The target is 2-amino-4-hydroxy-6-hydroxymethyldihydropteridine diphosphokinase from a Chloroflexota bacterium, an enzyme of folate biosynthesis. The sequence used here may be only one domain of the protein.

Target sequence: MGLNGDVYIGLGSNIGDPVKNLKSAISAIAEISDFLVPSSVYVSSAAGFTSQPNFFNAACKIGTTLSPFELLHSLLLIENQLGRSRAFVNSPRLIDLDILLWGDLRLEAPHLRIPHPRLHERGFALAPLLEIDSSLVHPYSHIELRDFYERLPAAEKPLALIV

The binding site has two faces. One is helical, with Phe69, Glu70, His73, Leu76, Leu77 and Asn80. The other is formed by strands and loops: Arg106, Leu107, Glu108, Ala109, Pro110, His111, Leu112, Arg113 and Pro117. It is a mixed surface, with greasy patches broken up by charged side chains, histidines and exposed backbone.

The binder is a minibinder of 89 residues. Its first two helices face the target, and a long acidic loop leads to a third helix.

Starting design: MKNNRRYLVLEIEFLKDQMENSKNNPDGLKVILELMEDIMELFKEILDDDDDDDDDDDDDDDDHVSDEELYELFKEFKELFKKVKKSQQ

Predicted starting complex, target first:
């Protein structure tokens, strides 16, 4: 018996060509998914951090027959393959992929925590999720994710890119 | 800490399966070995510091893994890790 509920994956990039990196990752995730619904790309200008590059985020909802650990392993492979630079050893990772939610699943293992433990604190994760489904609820607190998002400071709320 | 042992066991069993299935995939095996190294360090912390709790009662059959079960799983995991790491030379 497989797990019920839709799976939400968060994506982030702030080096190289982040929009291209996000699109490449979404394509790779789609190849291992039964279906995929992406969000827009969001940018965190980091108005208080002028010395740091902009951070770009997206999310996608997928259908999958993979177990949570099988999906984690696939996402780590995608990160490794997309983040491999031939320039030097230990090159920075071009893309971060996280499982944010899996229906109402609660799972806490050394390398896999669902829901993502800081989901409720991260505007850059919440905004793209809420674009896909504004009715999402946190599995532990049963609080709607939009309530967490609305309580965040304005500086923590990213902007959708107009394309 | 002790309530998360079930999921620790599940991740370890997954990693064991993936090591067998990834023998001919160097990129996949590299990812798995990095995760296993983290797990080995976690085992050291669990087994070194909590010896006085190894005779737990049976009130949570699905949610609790005894120190003995963890130790046996660690022994199996350690042997497999050494075997795979050696084969990469």
């Amino acid at each position: 018996m497989g797990l019920n509920g839709d799976v939400y994956i968060g994506l982030g990039s702030n080096i190289g060509d982040p929009v291209k990196n996000l699109k490449s990752a979404i394509s790779a995730i789609a190849e291992i998914s039964d279906f995929l619904v992406p969000s827009s790309v969001y940018v965190s200008s980091a108005a208080g951090f002028t010395s740091q590059p902009n951070f770009f985020n997206a999310a996608c909802k997928i259908g999958t027959t993979l177990s949570p650990f099988e999906l984690l392993h696939s996402l780590l492979l995608i990160e490794n393959q997309l983040g491999r630079s031939r320039a030097f050893v230990n090159s920075p990772r071009l893309i971060d992929l996280d499982i944010l939610l899996w229906g109402d699943l609660r799972l806490e293992a050394p390398h896999l925590r669902i829901p993502h433990p800081r989901l409720h604190e991260r505007g850059f994760a919440l905004a793209p999720l809420l674009e896909i489904d504004s009715s999402l609820v946190h599995p532990y607190s049963h609080i709607e994710l939009r309530d967490f998002y609305e309580r965040l400071p304005a500086a923590e709320k990213p902007l959708a890119l107009i394309v | 800490m002790k309530n998360n042992r079930r999921y620790l066991v599940l991740e370890i069993e997954f990693l064991k399966d993936q090591m067998e299935n990834s023998k001919n995939n160097p990129d996949g095996l590299k990812v798995i070995l990095e995760l296993m190294e983290d797990i080995m360090e976690l085992f050291k912390e669990i087994l070194d510091d909590d010896d006085d709790d190894d005779d737990d009662d049976d009130d949570d059959d699905d949610d609790h893994v005894s120190d003995e079960e963890l130790y046996e799983l660690f022994k199996e995991f350690k042997e497999l890790f050494k075997k795979v790491k050696k084969s990469q030379q």

Every verdict on binding below comes from a computed prediction of the interface, and the structures are modelled too; nothing was measured. Each variant was made from the running best, which at first was the starting design.

The first variant carried a single change, Asn3Leu, in the loop ahead of the binder's helix 1. It came out far behind the starting design in the prediction, so the starting design stayed the running best. Asn3 had no steady contact with the target, and with Leu3 the model gave no placement reliable enough to read contacts from. The contacts therefore don't explain the size of the drop.

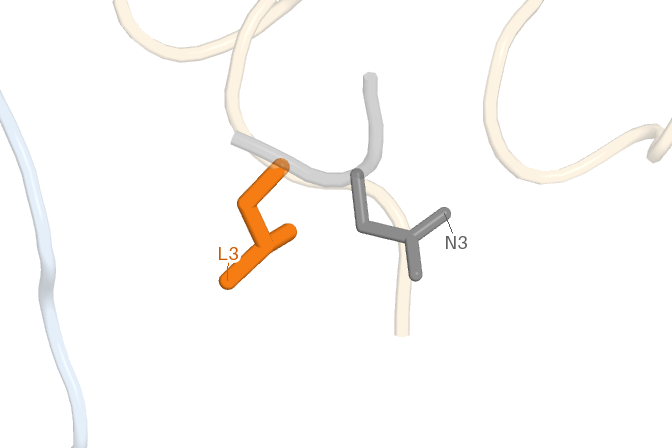
Asn3Leu, laid onto the earlier design's pose, with the old side chain in gray and the new one in orange; no target residue (these are blue in the close-ups) is near enough to be drawn. These views use one predicted model apiece and draw its polar contacts as dashes; the text goes by what most predictions agree on, which may be fewer bonds.

Next came Phe14Glu, in the middle of the binder's helix 1. The calculation strongly disfavored it, and the starting design was kept. Phe14 had rested against the target's Phe69, Glu70 and His73. With Glu14 the predicted placement was no longer trustworthy. A likely reason is that a charged side chain cannot replace the broad aromatic surface that Phe14 offered to Phe69.

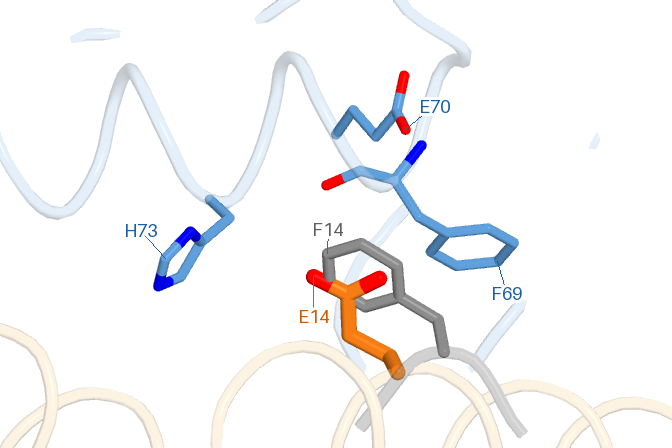
Phe14Glu, laid onto the earlier design's pose, with target residues Phe69, Glu70 and His73.

The following variant combined three changes, Asn4Arg/Tyr7Asp/Gln18Arg, one in the leading loop and two in helix 1. It came out far ahead in the prediction and became the running best. Tyr7 had used its side chain to hydrogen-bond to the backbone of the target's Arg106 while lying against Leu107, Glu108 and Ala109. Asp7 kept those three neighbors, but its hydrogen bond now went to the backbone of Glu108. Arg4 merely brushed Glu108, as Asn4 had, and Arg18 grazed His73 much like Gln18. Elsewhere, the binder's Leu10 gained contact with Phe69, and its Glu11 with Ala109. The new bond from Asp7 may have contributed, since a small acidic side chain is a good hydrogen-bonding partner for exposed backbone, but the three changes were never separated.

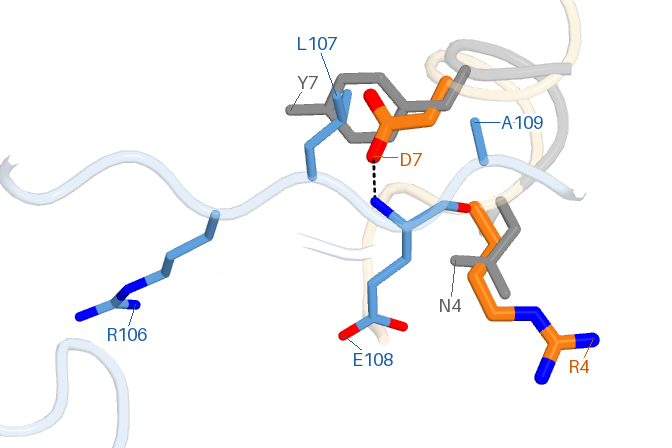
Tyr7Asp and Asn4Arg beside target residues Arg106, Leu107, Glu108 and Ala109.

Asn3Leu was then tried again, this time on the improved background. Once more it fell far behind the running best, which did not change. Asn3 still had no steady contact with the target, and Leu3 again left the model without a dependable pose. The result repeated, but the contacts still offered no explanation.

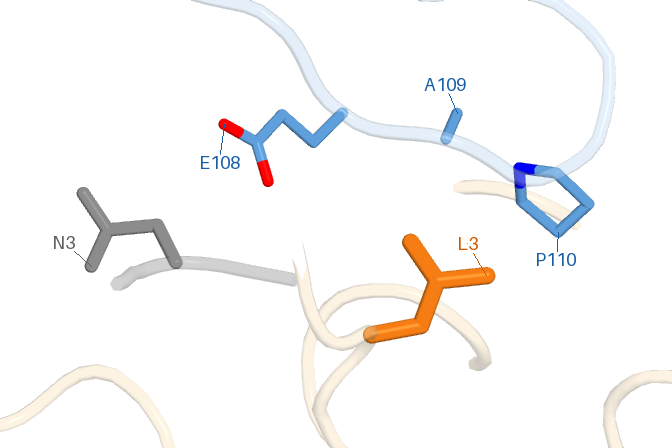
Asn3Leu on the newer background, laid onto the earlier design's pose, with target residues Glu108, Ala109 and Pro110.

Leu8Met altered a helix 1 residue on the side facing the target. The prediction put it about level with the running best, and it was not carried forward. Both Leu8 and Met8 sat against the target's Pro110, and a salt bridge between the binder's Asp27 and the target's Arg84 disappeared. The near tie probably reflects how alike the two side chains are, both being nonpolar and of similar size.

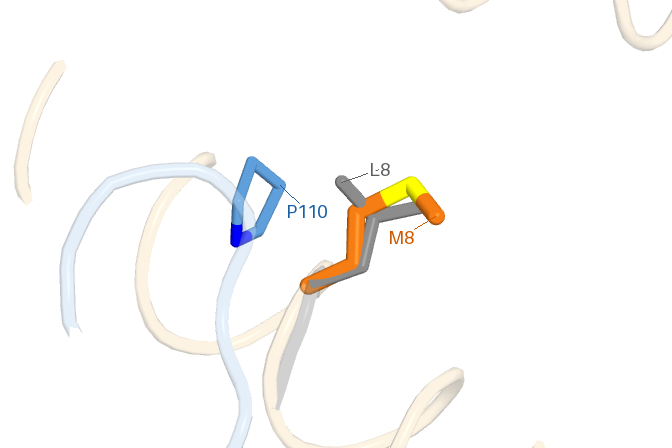
Leu8Met at target residue Pro110.

Another triple followed: Arg4Glu/Asp7Asn/Gly28Asp, touching the leading loop, helix 1 and helix 2. It came out behind in the prediction, by a plain margin though not a collapse, and the running best stood. Glu4 brushed the target's Glu108, just as Arg4 had. Asn7 kept the side-chain hydrogen bond to the backbone of Glu108 but lost contact with Leu107. At position 28, a hydrogen bond from glycine's backbone to the target's His73 gave way to one from Asp28 to the same histidine. The contacts of Leu10 with Phe69 and of Glu11 with Ala109 were also lost. Placing a negative Glu4 near the negative Glu108 could have hurt, though the calculation doesn't show which change mattered most.

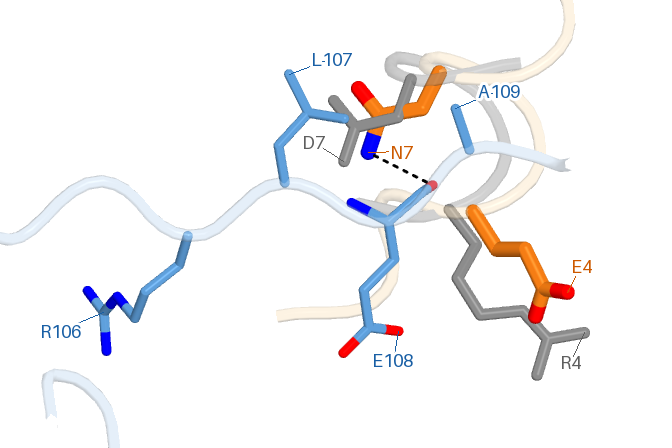
Asp7Asn and Arg4Glu beside target residues Arg106, Leu107, Glu108 and Ala109.

Three neighbors in helix 1 changed together in Arg6Trp/Asp7Glu/Leu8Glu. This variant was heavily disfavored by the calculation, and the running best remained in place. Before the change, Arg6 only skimmed the target's Arg106, Asp7 held the backbone of Glu108, and Leu8 covered Pro110. Afterward there was no reliable pose from which to read replacements. One plausible problem is Glu8, which put a charge where a nonpolar side chain had met Pro110, but the blame can't be assigned among the three.

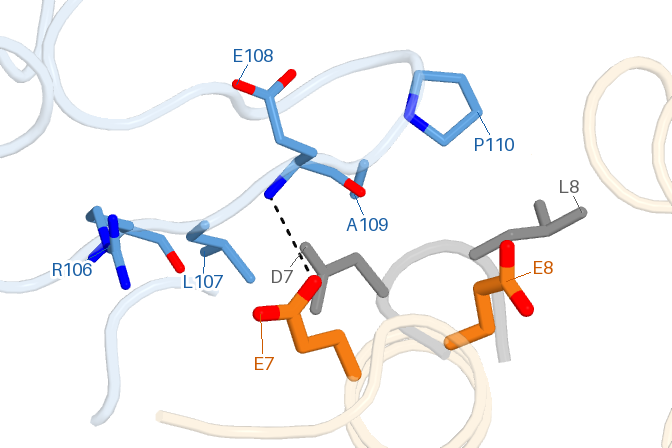
Asp7Glu and Leu8Glu beside target residues Arg106, Leu107, Glu108, Ala109 and Pro110.

Glu11Arg/Phe14Ile/Ile39Tyr reached across both of the binder's target-facing helices. It, too, landed far behind the running best in the prediction and was set aside. Glu11 had been a busy residue: its side chain hydrogen-bonded to the backbone of the target's His111 and to His111 itself, and it lay against Phe69, Ala109 and His111. Phe14 covered Phe69, Glu70 and His73, while Ile39 touched Pro110 and His111. None of the replacements could be placed with confidence. Trading Phe14 for a smaller, non-aromatic side chain may have cost contact surface, but three well-connected residues changed at once and their effects can't be told apart.

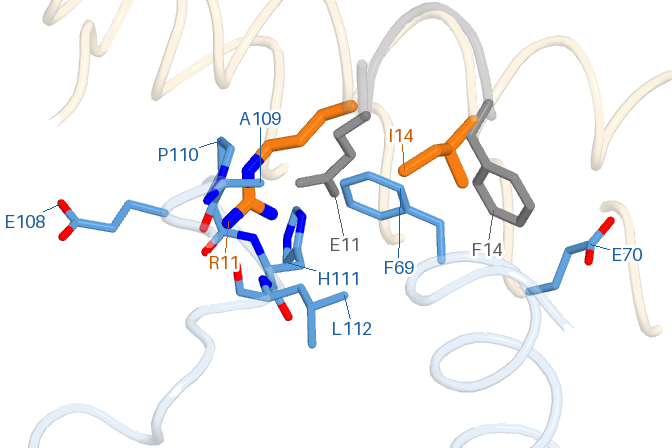
Glu11Arg and Phe14Ile, laid onto the earlier design's pose, with target residues Phe69, Glu70, Glu108, Ala109, Pro110, His111 and Leu112.

Leu8Val returned to position 8 as a lone change. The calculation favored it, and it became the new running best. Val8 still rested against Pro110, so the direct contact looked much the same. The differences were at the start of the chain: the binder's Met1 now reached Arg113 and Pro117, and the backbone of Lys2 hydrogen-bonded to Arg113. Those extra contacts may account for the gain, although they don't reveal why a slightly smaller nonpolar side chain should bring them about.

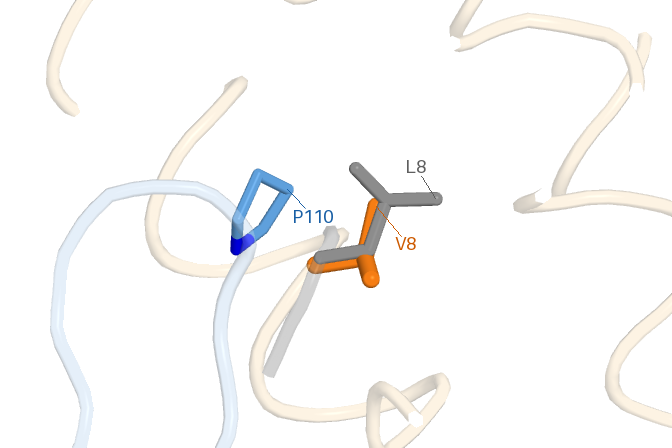
Leu8Val at target residue Pro110.

The next set, Gly28Ser/Val31Ile/Glu41Asp, lay entirely in helix 2. It came out ahead in the prediction and took over as the running best. Ser28 hydrogen-bonded to the target's His73, where Gly28 had used its backbone. Val31 had sat against His73 and Leu76; Ile31 sat against Leu76 and Leu77. Position 41 had no steady target contact before or after. Arg18, over in helix 1, now lay against His73. The larger nonpolar side chain at position 31 suits a pair of leucines and may have helped, but the credit belongs to the set until the changes are tested singly.

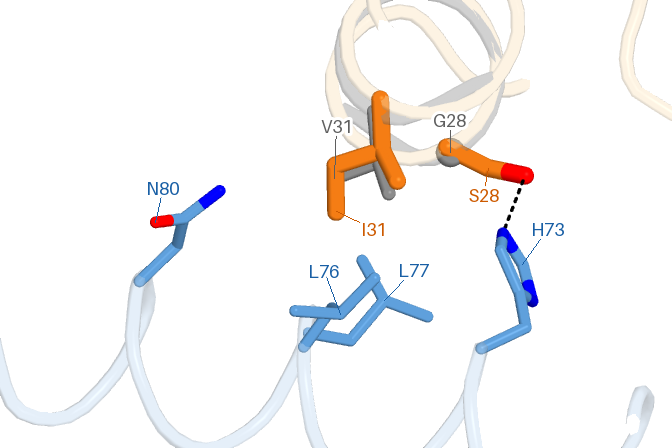
Val31Ile and Gly28Ser beside target residues His73, Leu76, Leu77 and Asn80.

Leu35His put a polar ring into the target-facing side of helix 2. The prediction placed it far behind, leaving the running best as it was. Leu35 had nestled against the target's Leu76 and His111, whereas His35 came without a credible pose. Histidine's polarity is probably a poor match for the greasy surface of Leu76.

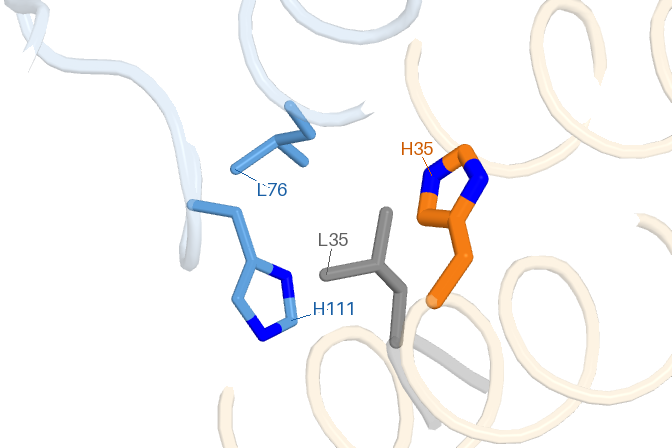
Leu35His, laid onto the earlier design's pose, with target residues Leu76 and His111.

Met1Ser/Asn3Leu/Glu34Asp brought leucine back to position 3, now with company. This variant was neither favored nor disfavored to any real degree, and the running best was retained. By this stage Asn3 did touch the target, lying against Pro110 and hydrogen-bonding to Arg113. Leu3 gave up that bond and lay against Ala109 and Pro110. Met1 had covered Arg113 and Pro117; Ser1 instead made a backbone hydrogen bond to Arg113, while the one from Lys2 was lost. Leu10 gained Phe69, and position 34 had no steady contact either way. The exchange of polar for nonpolar contacts may have roughly balanced out.

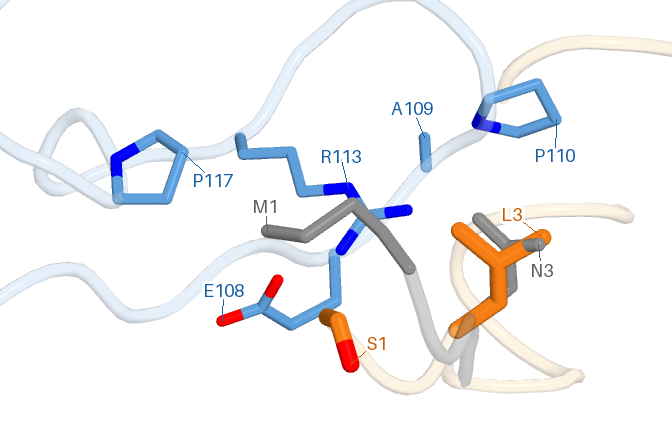
Asn3Leu and Met1Ser beside target residues Glu108, Ala109, Pro110, Arg113 and Pro117.

A further combination, Asn3Leu/Leu35Met/Glu79Ser, spanned the leading loop, helix 2 and helix 3. In the prediction it finished about even with the running best, which was kept. Leu3 again swapped the Arg113 hydrogen bond for contact with Ala109 and Pro110. Met35 stayed against His111 but lost Leu76, and position 79 was away from the target throughout. Arg4 gained a side-chain hydrogen bond to the backbone of Arg106, while Met1 lost Pro117 and Lys2 lost its bond to Arg113. Met35 at least kept a nonpolar side chain in place, which may be why this position tolerated the change.

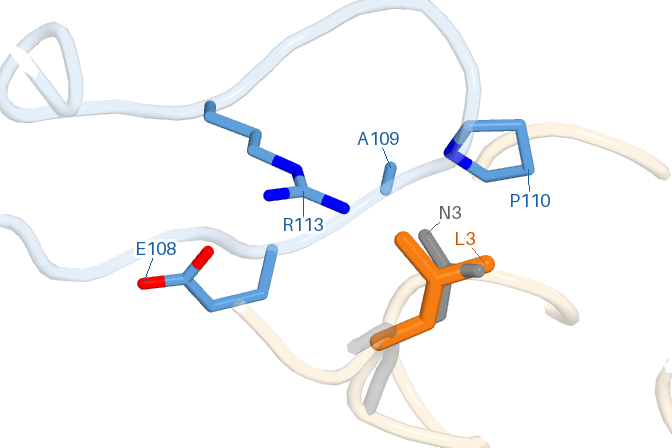
Asn3Leu beside target residues Glu108, Ala109, Pro110 and Arg113.

Lys16Met/Asp50Gly/Asp59Pro moved away from the interface, to helix 1 and the long acidic loop. The calculation saw little to separate it from the running best, and nothing was carried forward. None of the three positions had a steady target contact before or after, which probably explains the small effect.

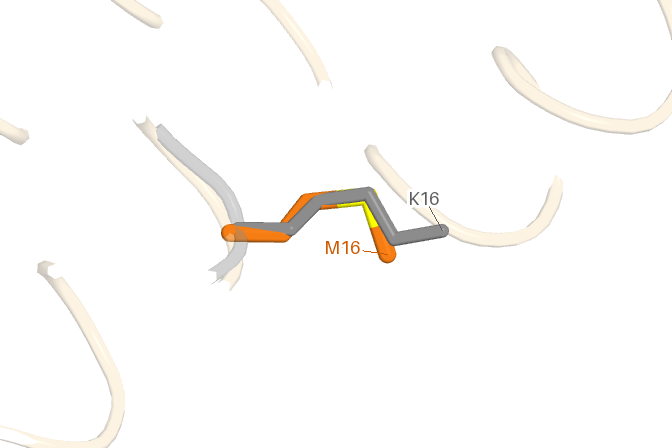
Lys16Met, with no target residue near enough to be drawn.

His64Tyr changed a residue near the end of that same loop. It, too, came out about level in the prediction, and the running best held. Neither His64 nor Tyr64 had a steady contact with the target. The salt bridge between the binder's Asp27 and the target's Arg84 reappeared, yet the outcome hardly moved, much as when that bridge was lost alongside Leu8Met.

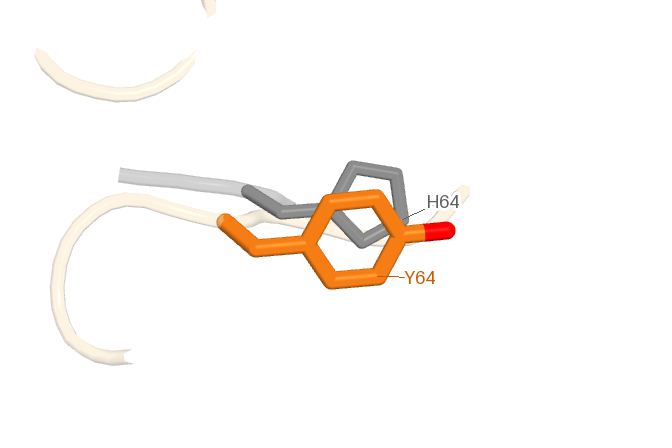
His64Tyr, with no target residue near enough to be drawn.

The overall best was therefore the variant that added Gly28Ser/Val31Ile/Glu41Asp to Leu8Val and Asn4Arg/Tyr7Asp/Gln18Arg. It was predicted to be far ahead of the starting design.

Final design: MKNRRRDVVLEIEFLKDRMENSKNNPDSLKIILELMEDIMDLFKEILDDDDDDDDDDDDDDDDHVSDEELYELFKEFKELFKKVKKSQQ

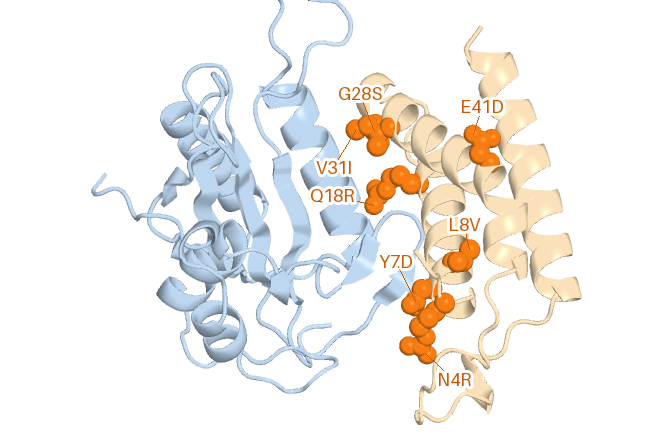
The whole final complex, with the target in pale blue, the binder in pale orange, and the side chains that differ from the start as orange spheres.

What does this target want from a binder? The predictions favor a nonpolar core with polar groups placed precisely around it. Position 14 carries much of the interface and calls for a large aromatic side chain against Phe69, Glu70 and His73; glutamate alone was strongly disfavored there, and isoleucine appeared only in a failing set. Position 35 wants a nonpolar side chain near Leu76 and His111: histidine alone fared badly, while methionine was tolerated in company. Position 8 needs something nonpolar over Pro110, with valine preferred to leucine and methionine about equal to leucine. Isoleucine at 31, facing Leu76 and Leu77, and at 39, facing Pro110 and His111, fits the same pattern, though neither was tested alone.

The polar positions ask for more specific chemistry. Aspartate at 7 reaches the backbone of Glu108, and glutamate at 11 engages His111; replacements at both came only in losing combinations, so their separate worth remains uncertain. Arginine at 4 and 18 puts positive charge near Glu108 and Glu70, and in the final model Arg18 forms a salt bridge with Glu70. Serine at 28 offers a hydrogen bond to His73.

The main things to avoid are charged or strongly polar side chains at the nonpolar positions, and probably negative charge beside Glu108. Leucine at position 3 also calls for caution: it did badly alone on two earlier backgrounds, yet held level in later combinations. Changes far from the interface made little predicted difference, so effort is better spent on the residues that face the target.